User: What surface does this antibody Fv cover on its target, a helix-turn-helix DNA binding domain protein from Streptomycetaceae?

Target sequence: MTEEETVTRLKEAAKAKRDAEEAAAKQFEAAVVDALRSGLKPAKVADATGYSYETIRRIARANDIGRLREPTVTSRKKAQPGGDSPA

Starting heavy and light chains: VH: QVQLQQSGAELAKPGASVNLSCKASGYTFTDHFMHWVKQRPGQGLEWIGYIDAGDDYISYNQQFKDKATLTADKSSSTAYMQLSRLTYEDSSVYYCARKYYDPETDLTGLDVWGTGTTVTVSS VL: DVLMTQIPLSLPVSLGDQASISCRSSQNLNSPYAENQLEWYLQKPGQSPKLLIYKASNRYSGVPDRFSGSGSGTDFTLKISRVEAEDLGVYYCFQAFQTPFTFGSGTKLEIK

Computed backbone of the complex, before any changes:
Amino acid sequence: MTEEETVTRLKEAAKAKRDAEEAAAKQFEAAVVDALRSGLKPAKVADATGYSYETIRRIARANDIGRLREPTVTSRKKAQPGGDSPA
Amino acid sequence: QVQLQQSGAELAKPGASVNLSCKASGYTFTDHFMHWVKQRPGQGLEWIGYIDAGDDYISYNQQFKDKATLTADKSSSTAYMQLSRLTYEDSSVYYCARKYYDPETDLTGLDVWGTGTTVTVSS
Amino acid sequence: DVLMTQIPLSLPVSLGDQASISCRSSQNLNSPYAENQLEWYLQKPGQSPKLLIYKASNRYSGVPDRFSGSGSGTDFTLKISRVEAEDLGVYYCFQAFQTPFTFGSGTKLEIK
Repeated sequence: MTEEETVTRLKEAAKAKRDAEEAAAKQFEAAVVDALRSGLKPAKVADATGYSYETIRRIARANDIGRLREPTVTSRKKAQPGGDSPA
Repeated sequence: QVQLQQSGAELAKPGASVNLSCKASGYTFTDHFMHWVKQRPGQGLEWIGYIDAGDDYISYNQQFKDKATLTADKSSSTAYMQLSRLTYEDSSVYYCARKYYDPETDLTGLDVWGTGTTVTVSS
Repeated sequence: DVLMTQIPLSLPVSLGDQASISCRSSQNLNSPYAENQLEWYLQKPGQSPKLLIYKASNRYSGVPDRFSGSGSGTDFTLKISRVEAEDLGVYYCFQAFQTPFTFGSGTKLEIK
């Protein structure tokens, strides 16, 4: 095996490792999302997964899970958050 | 505009308790964590804890677990910190700060701070 | 607990100089679900701290481009390319990766 062939195989192995890590992370996040949507409290998810409560809440927020309550009929402009953009 | 309005200065005797308030405006209070930070005169910053009012979850720095009690009132968008069994070591400025997170831009951090409440413990 | 070590503790400069502040964490601040959870804050005399940099290298809104953050994992640096009078104060790094969250001891940026 030439040096060039060895370097090529190392690059392929590195890519495969990154792809597998990304896939695992997506599967984990999907499992967390499913648990939260089924009604499991974020604190219980954190305990079960070994991740911090903050990490679980970040996943929930990124997937629009949890605290957002639908506005009343008089608040049909539901896309008006209470100024959640940074100042 | 996003603002955190903190209660006024407190003067207390050793052994007493004080209740500090932090009223949030300009954003949905239950969507973000409220952090509390201590700064002794001329010293650095110490993290006390945070409250996630939307989920009734509280995280404390263990060093403050027997000193500070965090609560929140969703109807008034106000976070509170009670300091108990005050000693001279509790004399400090106490800040509240909003922890922001935007999943679209990945922006995160203590992006809005109150002006601080000075607590002075004196005989 | 994650220990945050800042160097130097005091950094005297002339206006227009480049300044560099180092922050080292005792643990890696990366995971697949939370990258480089390191923030920089400036506290000017008599003021509340203000967010400058989040996730090690991203400038918060309104922060001048003379501020830049770099580093990953355990070693982080804040640089100011041309120090101005309004930049004077105490700089803190802060890890938001693992509770208890912790600040560095601070670096006082001062004239001279």

Model: It covers a helical face bearing target Y53, E54, R57, R58 and R61, and reaches the C-terminal tail. Numbering is sequential along each chain, not an antibody scheme. Every structure here, and every gain, loss or tie, is a computational estimate rather than a measurement.

User: Heavy Y57, in CDR-H2, packs against target A43 and Y53. What does Y57G do?

Model: Predicted affinity decreases, and the mutant has no reliable pose. Glycine probably leaves that patch uncovered and loosens the loop.

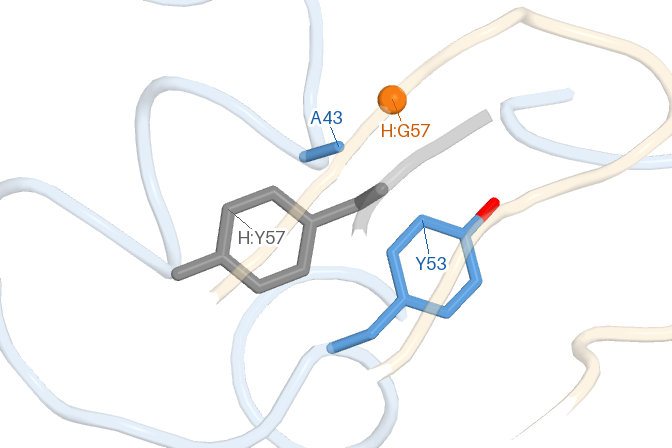
Heavy Y57G near target A43 and Y53, with the old side chain gray, the new one orange and target residues blue. These views use one predicted model apiece and draw its polar contacts as dashes; the text follows the consensus of the predictions, so the two can differ.

User: Heavy Y101, in CDR-H3, lies against target R58 and R61. And Y101F?

Model: It ranks higher and becomes the parent, the design that the next mutants build on. The pose shifts, but the ring still touches both arginines, so the hydroxyl seems dispensable. The contacts don't explain the gain.

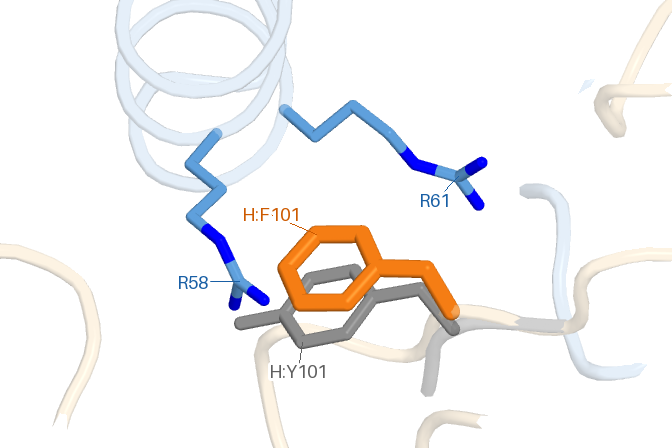
Heavy Y101F by target R58 and R61, with the old binder laid onto the new pose.

User: What about heavy Y57L with V112K? The tyrosine rests on target A43 and Y53, while V112, in CDR-H3, has no steady contact.

Model: Predicted binding is much weaker, with no dependable pose. Leucine may be a poor substitute for the flat ring, or lysine may disturb the base of CDR-H3.

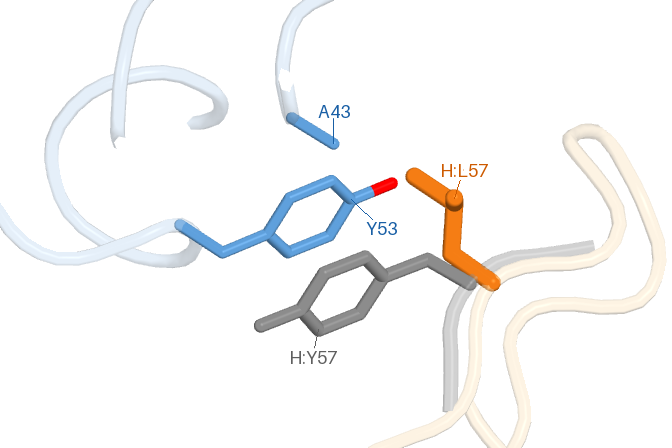
Heavy Y57L near target A43 and Y53, with the mutant laid onto the earlier pose.

User: Heavy D52, in CDR-H2, packs and hydrogen-bonds with target Y53 and forms a salt bridge with R57. Heavy D111 has no stable contact. How does D52Q with D111L fare?

Model: The pair is inferior by the score, and its placement is uncertain. Neutral glutamine cannot keep the salt bridge, a plausible cost, though D111L may contribute.

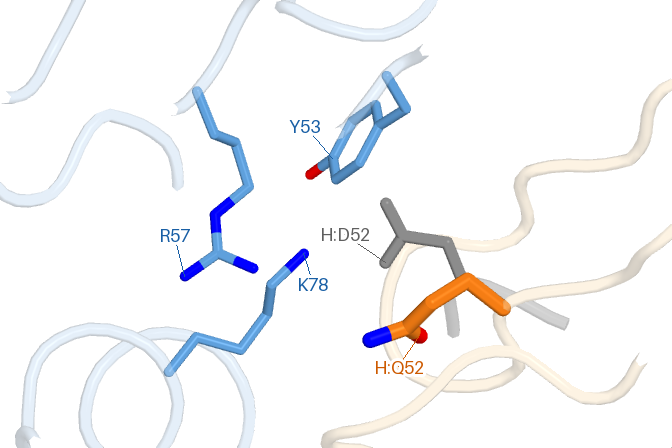
Heavy D52Q with target Y53, R57 and K78.

User: Heavy T105, in CDR-H3, makes no lasting contact. What happens with T105Y?

Model: It is predicted to diminish binding. Without a trustworthy pose, there are no contacts to explain why.

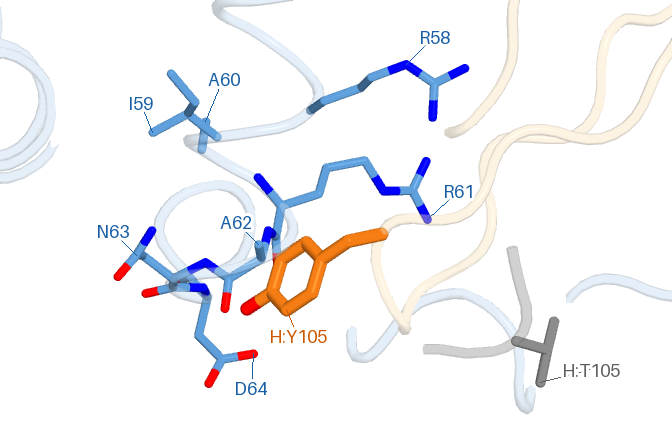
Heavy T105Y by target R58 through D64, with the mutant laid onto the earlier pose.

User: Heavy D55, in CDR-H2, hydrogen-bonds to target Y53. How about D55Y?

Model: Predicted affinity increases, and this mutant is the new parent. In a shifted pose, the tyrosine packs against target P42 and R57. Covering a proline ring and an arginine side chain is apparently worth more than the hydrogen bond.

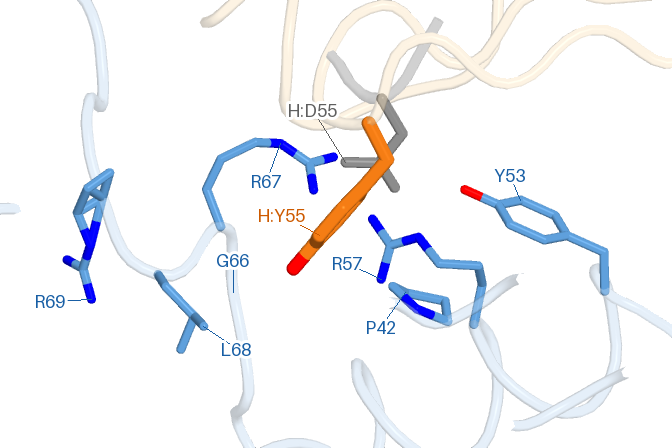
Heavy D55Y with target P42, Y53, R57 and G66 through R69.

User: In CDR-H1, heavy T28 now has no steady contact and H32 only grazes target R61. What do T28H and H32D do together?

Model: Predicted binding is stronger, and both carry forward. The pose moves: heavy H28 packs on target L68 and R69, and heavy D32 forms a salt bridge with R69. Heavy D31 also gains packing on L68 and hydrogen bonds to the backbone of both residues. Gripping this target loop likely explains the gain, though neither mutation can be credited alone.

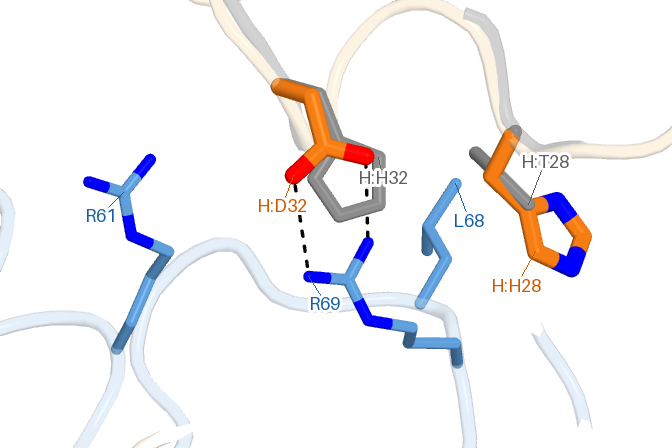
Heavy T28H and H32D with target R61, L68 and R69, the old binder laid onto the new pose.

User: Heavy F33, in CDR-H1, contacts target Y53 and R57, and heavy Y57 contacts A43 and Y53. What of F33M with Y57A?

Model: That mutant ranks far lower. Methionine keeps both partners, but alanine reaches only Y53. The pose shifts, and despite some new contacts elsewhere, heavy E104 loses a salt bridge to target R67. Removing two rings around Y53 probably spoils the fit.

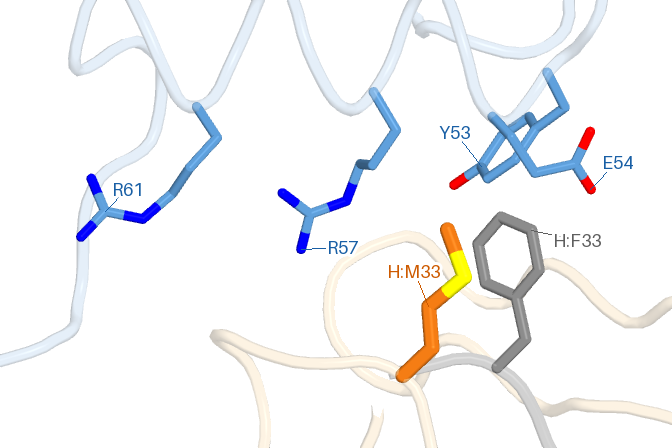
Heavy F33M with target Y53, E54, R57 and R61.

User: Heavy T105 now brushes target T72 and K77. And T105L?

Model: Predicted affinity is essentially unchanged, so threonine stays. Leucine packs on target T72, and heavy D32 gains a salt bridge to R61, without net benefit. Since tyrosine ranks lower in an earlier parent, added bulk here seems to offer little.

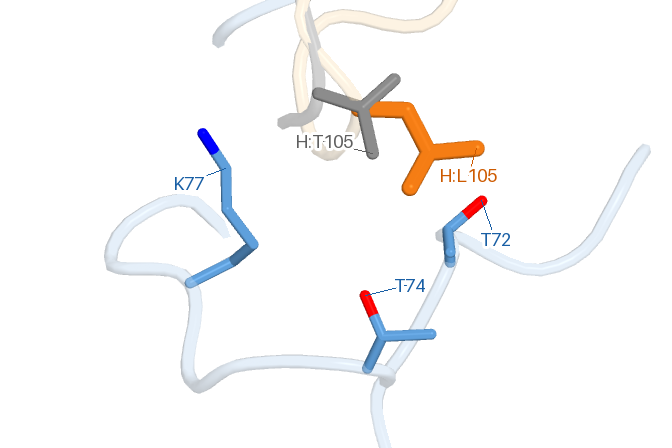
Heavy T105L with target T72, T74 and K77.

User: Heavy F101 packs on target R58 and R61, and its backbone hydrogen-bonds to R69. What does F101T do?

Model: It ties with the parent and is not adopted. Threonine loses R58 but keeps the R61 packing and the backbone bond, suggesting that the ring is not essential.

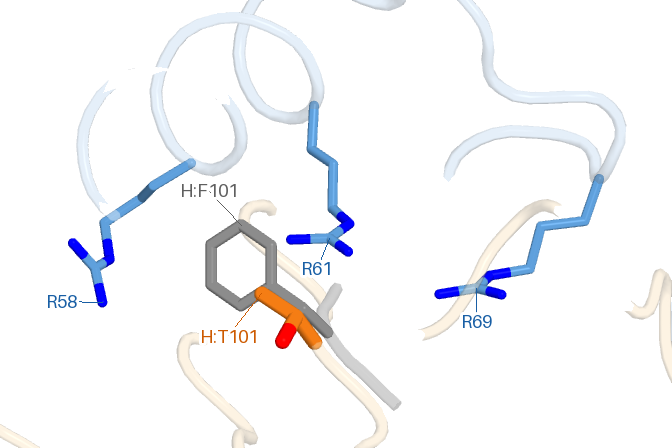
Heavy F101T with target R58, R61 and R69.

User: What about heavy F33G with S59P? F33 sits against target Y53 and R57, and S59, in CDR-H2, just reaches E54.

Model: The combination is predicted to diminish binding. Neither new residue holds a contact. Heavy Y50 stops packing on target Y53 and heavy D31 loses its R69 salt bridge, though heavy D32 gains one to R61. The missing ring may leave a hollow, and proline may strain CDR-H2.

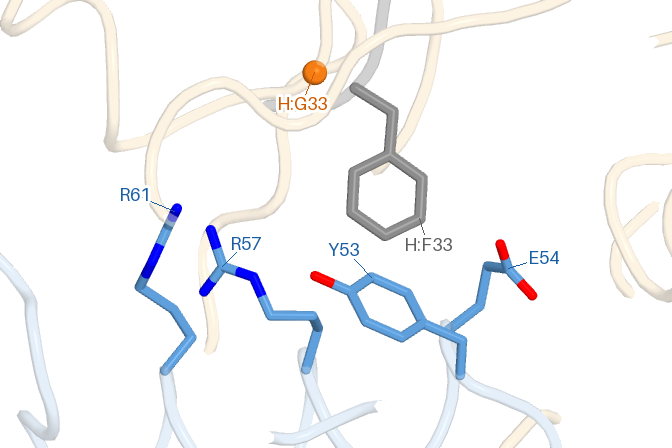
Heavy F33G with target Y53, E54, R57 and R61.

User: Heavy P103, in CDR-H3, rests on target A62 and R67. How does P103G compare?

Model: Predicted binding is weaker. Glycine makes no steady contact, the pose changes, and heavy D31 and D32 lose bonds to target R69. Proline probably supplies both packing and a rigid loop shape.

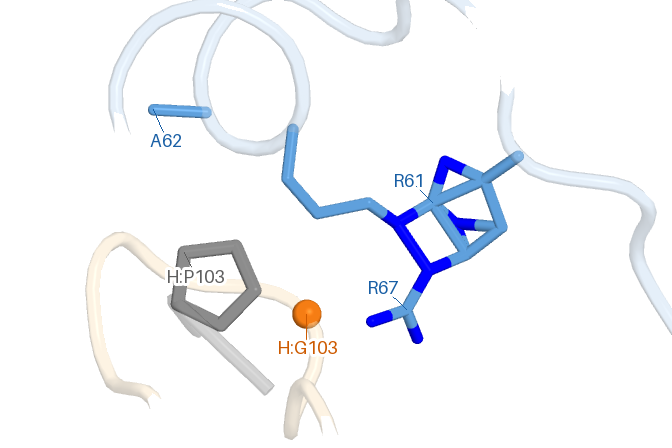
Heavy P103G with target R61, A62 and R67.

User: And heavy F101D, replacing the ring against target R58 and R61?

Model: The score is about level, so phenylalanine remains. Aspartate forms salt bridges with both arginines and retains the backbone bond to R69. The cost of taking charges out of water, plus the lost packing, may cancel the attraction.

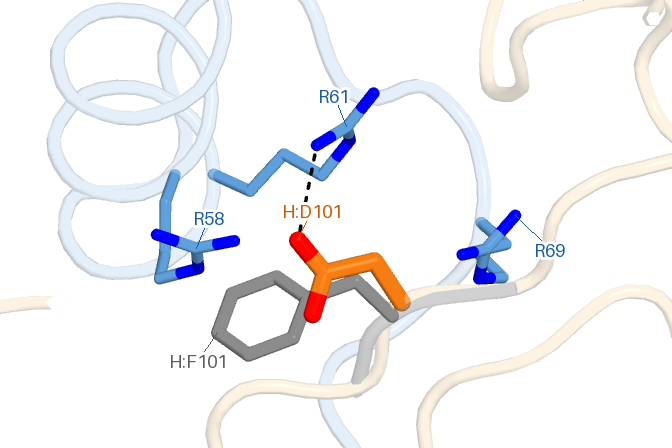
Heavy F101D with target R58, R61 and R69.

User: Light F101, in CDR-L3, packs against target E54. What does light F101L do?

Model: Predicted affinity decreases. Leucine fails to hold E54, the pose shifts, and heavy D31 and F101 lose hydrogen bonds to target R69. The ring may help set the orientation of the whole Fv.

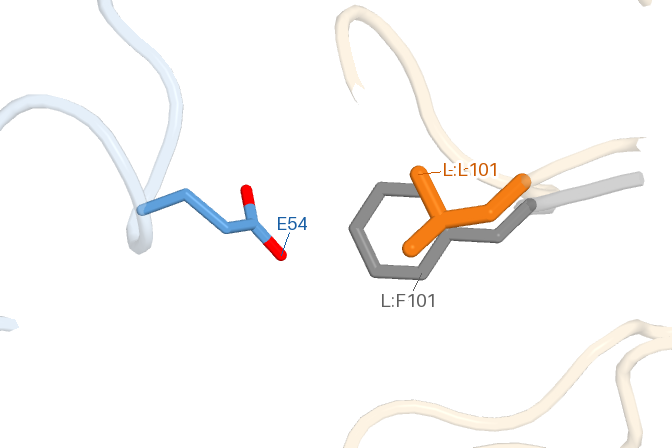
Light F101L with target E54.

User: Heavy G26, in CDR-H1, has no steady contact, while heavy Y55 covers target P42 and R57. What about G26S with Y55D?

Model: It is far inferior by the score. Serine gains no contact. Aspartate touches P42 and recovers the Y53 hydrogen bond, but no longer packs on R57. The pose moves, and although new salt bridges form, heavy H28 and D31 let go of target L68. This agrees with the earlier preference for tyrosine, though G26S may add to the loss.

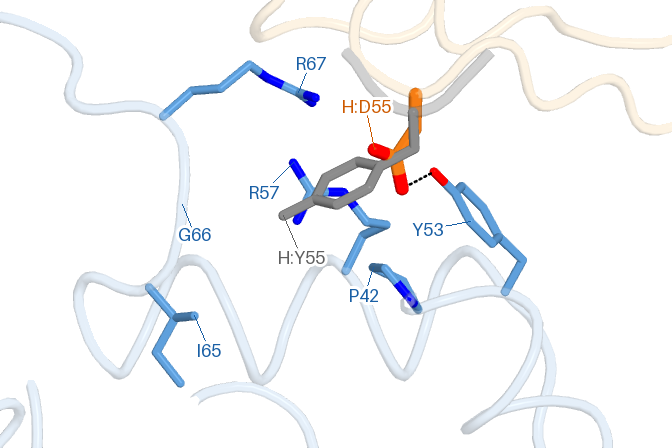
Heavy Y55D with target P42, Y53, R57, I65, G66 and R67.

User: In CDR-L1, light P32 makes no lasting contact and Q37 skims target R58. How does P32Y with Q37E fare?

Model: The pair is predicted to boost binding and is kept. Light Y32 packs on target A25, and light E37 forms a salt bridge with R58. Light Y33 gains a hydrogen bond to E29 and heavy T108 one to R58, while heavy F101 leaves R61 and heavy K99 comes near the like-charged R58. Wider helix coverage and charge pairing could both contribute.

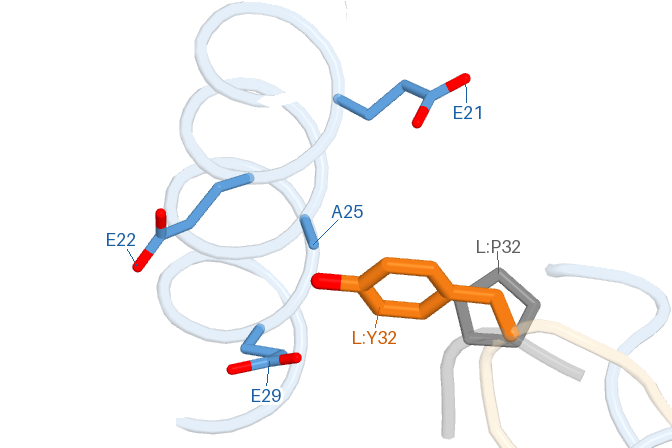
Light P32Y with target E21, E22, A25 and E29.

User: Which design is best overall?

Model: The one carrying heavy T28H, H32D, D55Y and Y101F with light P32Y and Q37E. It ranks far higher than the start, and its predicted interface is confident.

Final sequences: VH: QVQLQQSGAELAKPGASVNLSCKASGYHFTDDFMHWVKQRPGQGLEWIGYIDAGYDYISYNQQFKDKATLTADKSSSTAYMQLSRLTYEDSSVYYCARKYFDPETDLTGLDVWGTGTTVTVSS VL: DVLMTQIPLSLPVSLGDQASISCRSSQNLNSYYAENELEWYLQKPGQSPKLLIYKASNRYSGVPDRFSGSGSGTDFTLKISRVEAEDLGVYYCFQAFQTPFTFGSGTKLEIK

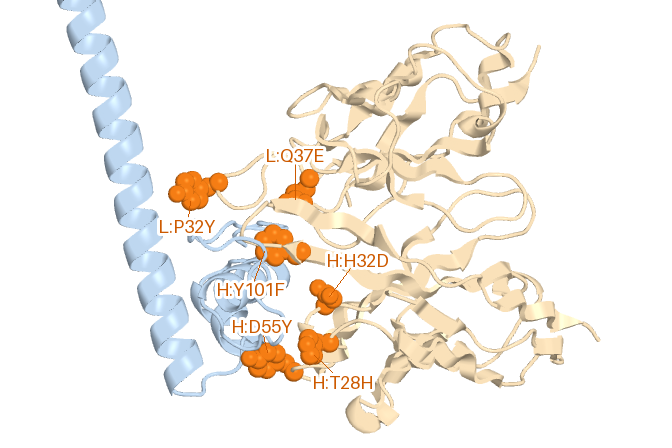
The whole final complex, with the target pale blue, the binder pale orange and side chains that differ from the start as orange spheres.

User: So what does this target want from a binder?

Model: The predictions favor aromatic rings on the helical face: heavy F33, Y55 and Y57 around target P42, A43, Y53 and R57, and light F101 on E54. Light Y32 and Y33 extend that cover to target A25, F28 and E29.

They also favor well-placed acids facing the arginines: heavy D52 at target R57, heavy D31 and D32 at R69, and light E37 at R58. Heavy H28 and a rigid P103 help hold the target loop from R67 to R69. Several of these preferences rest on paired mutations, so individual contributions are uncertain.

An extra salt bridge is not automatically a gain: heavy 101 does about equally well with phenylalanine, threonine or aspartate. The predictions argue against adding bulk at heavy 105, shrinking the rings around target Y53 and E54, neutralizing heavy D52, or putting glycine in place of heavy P103.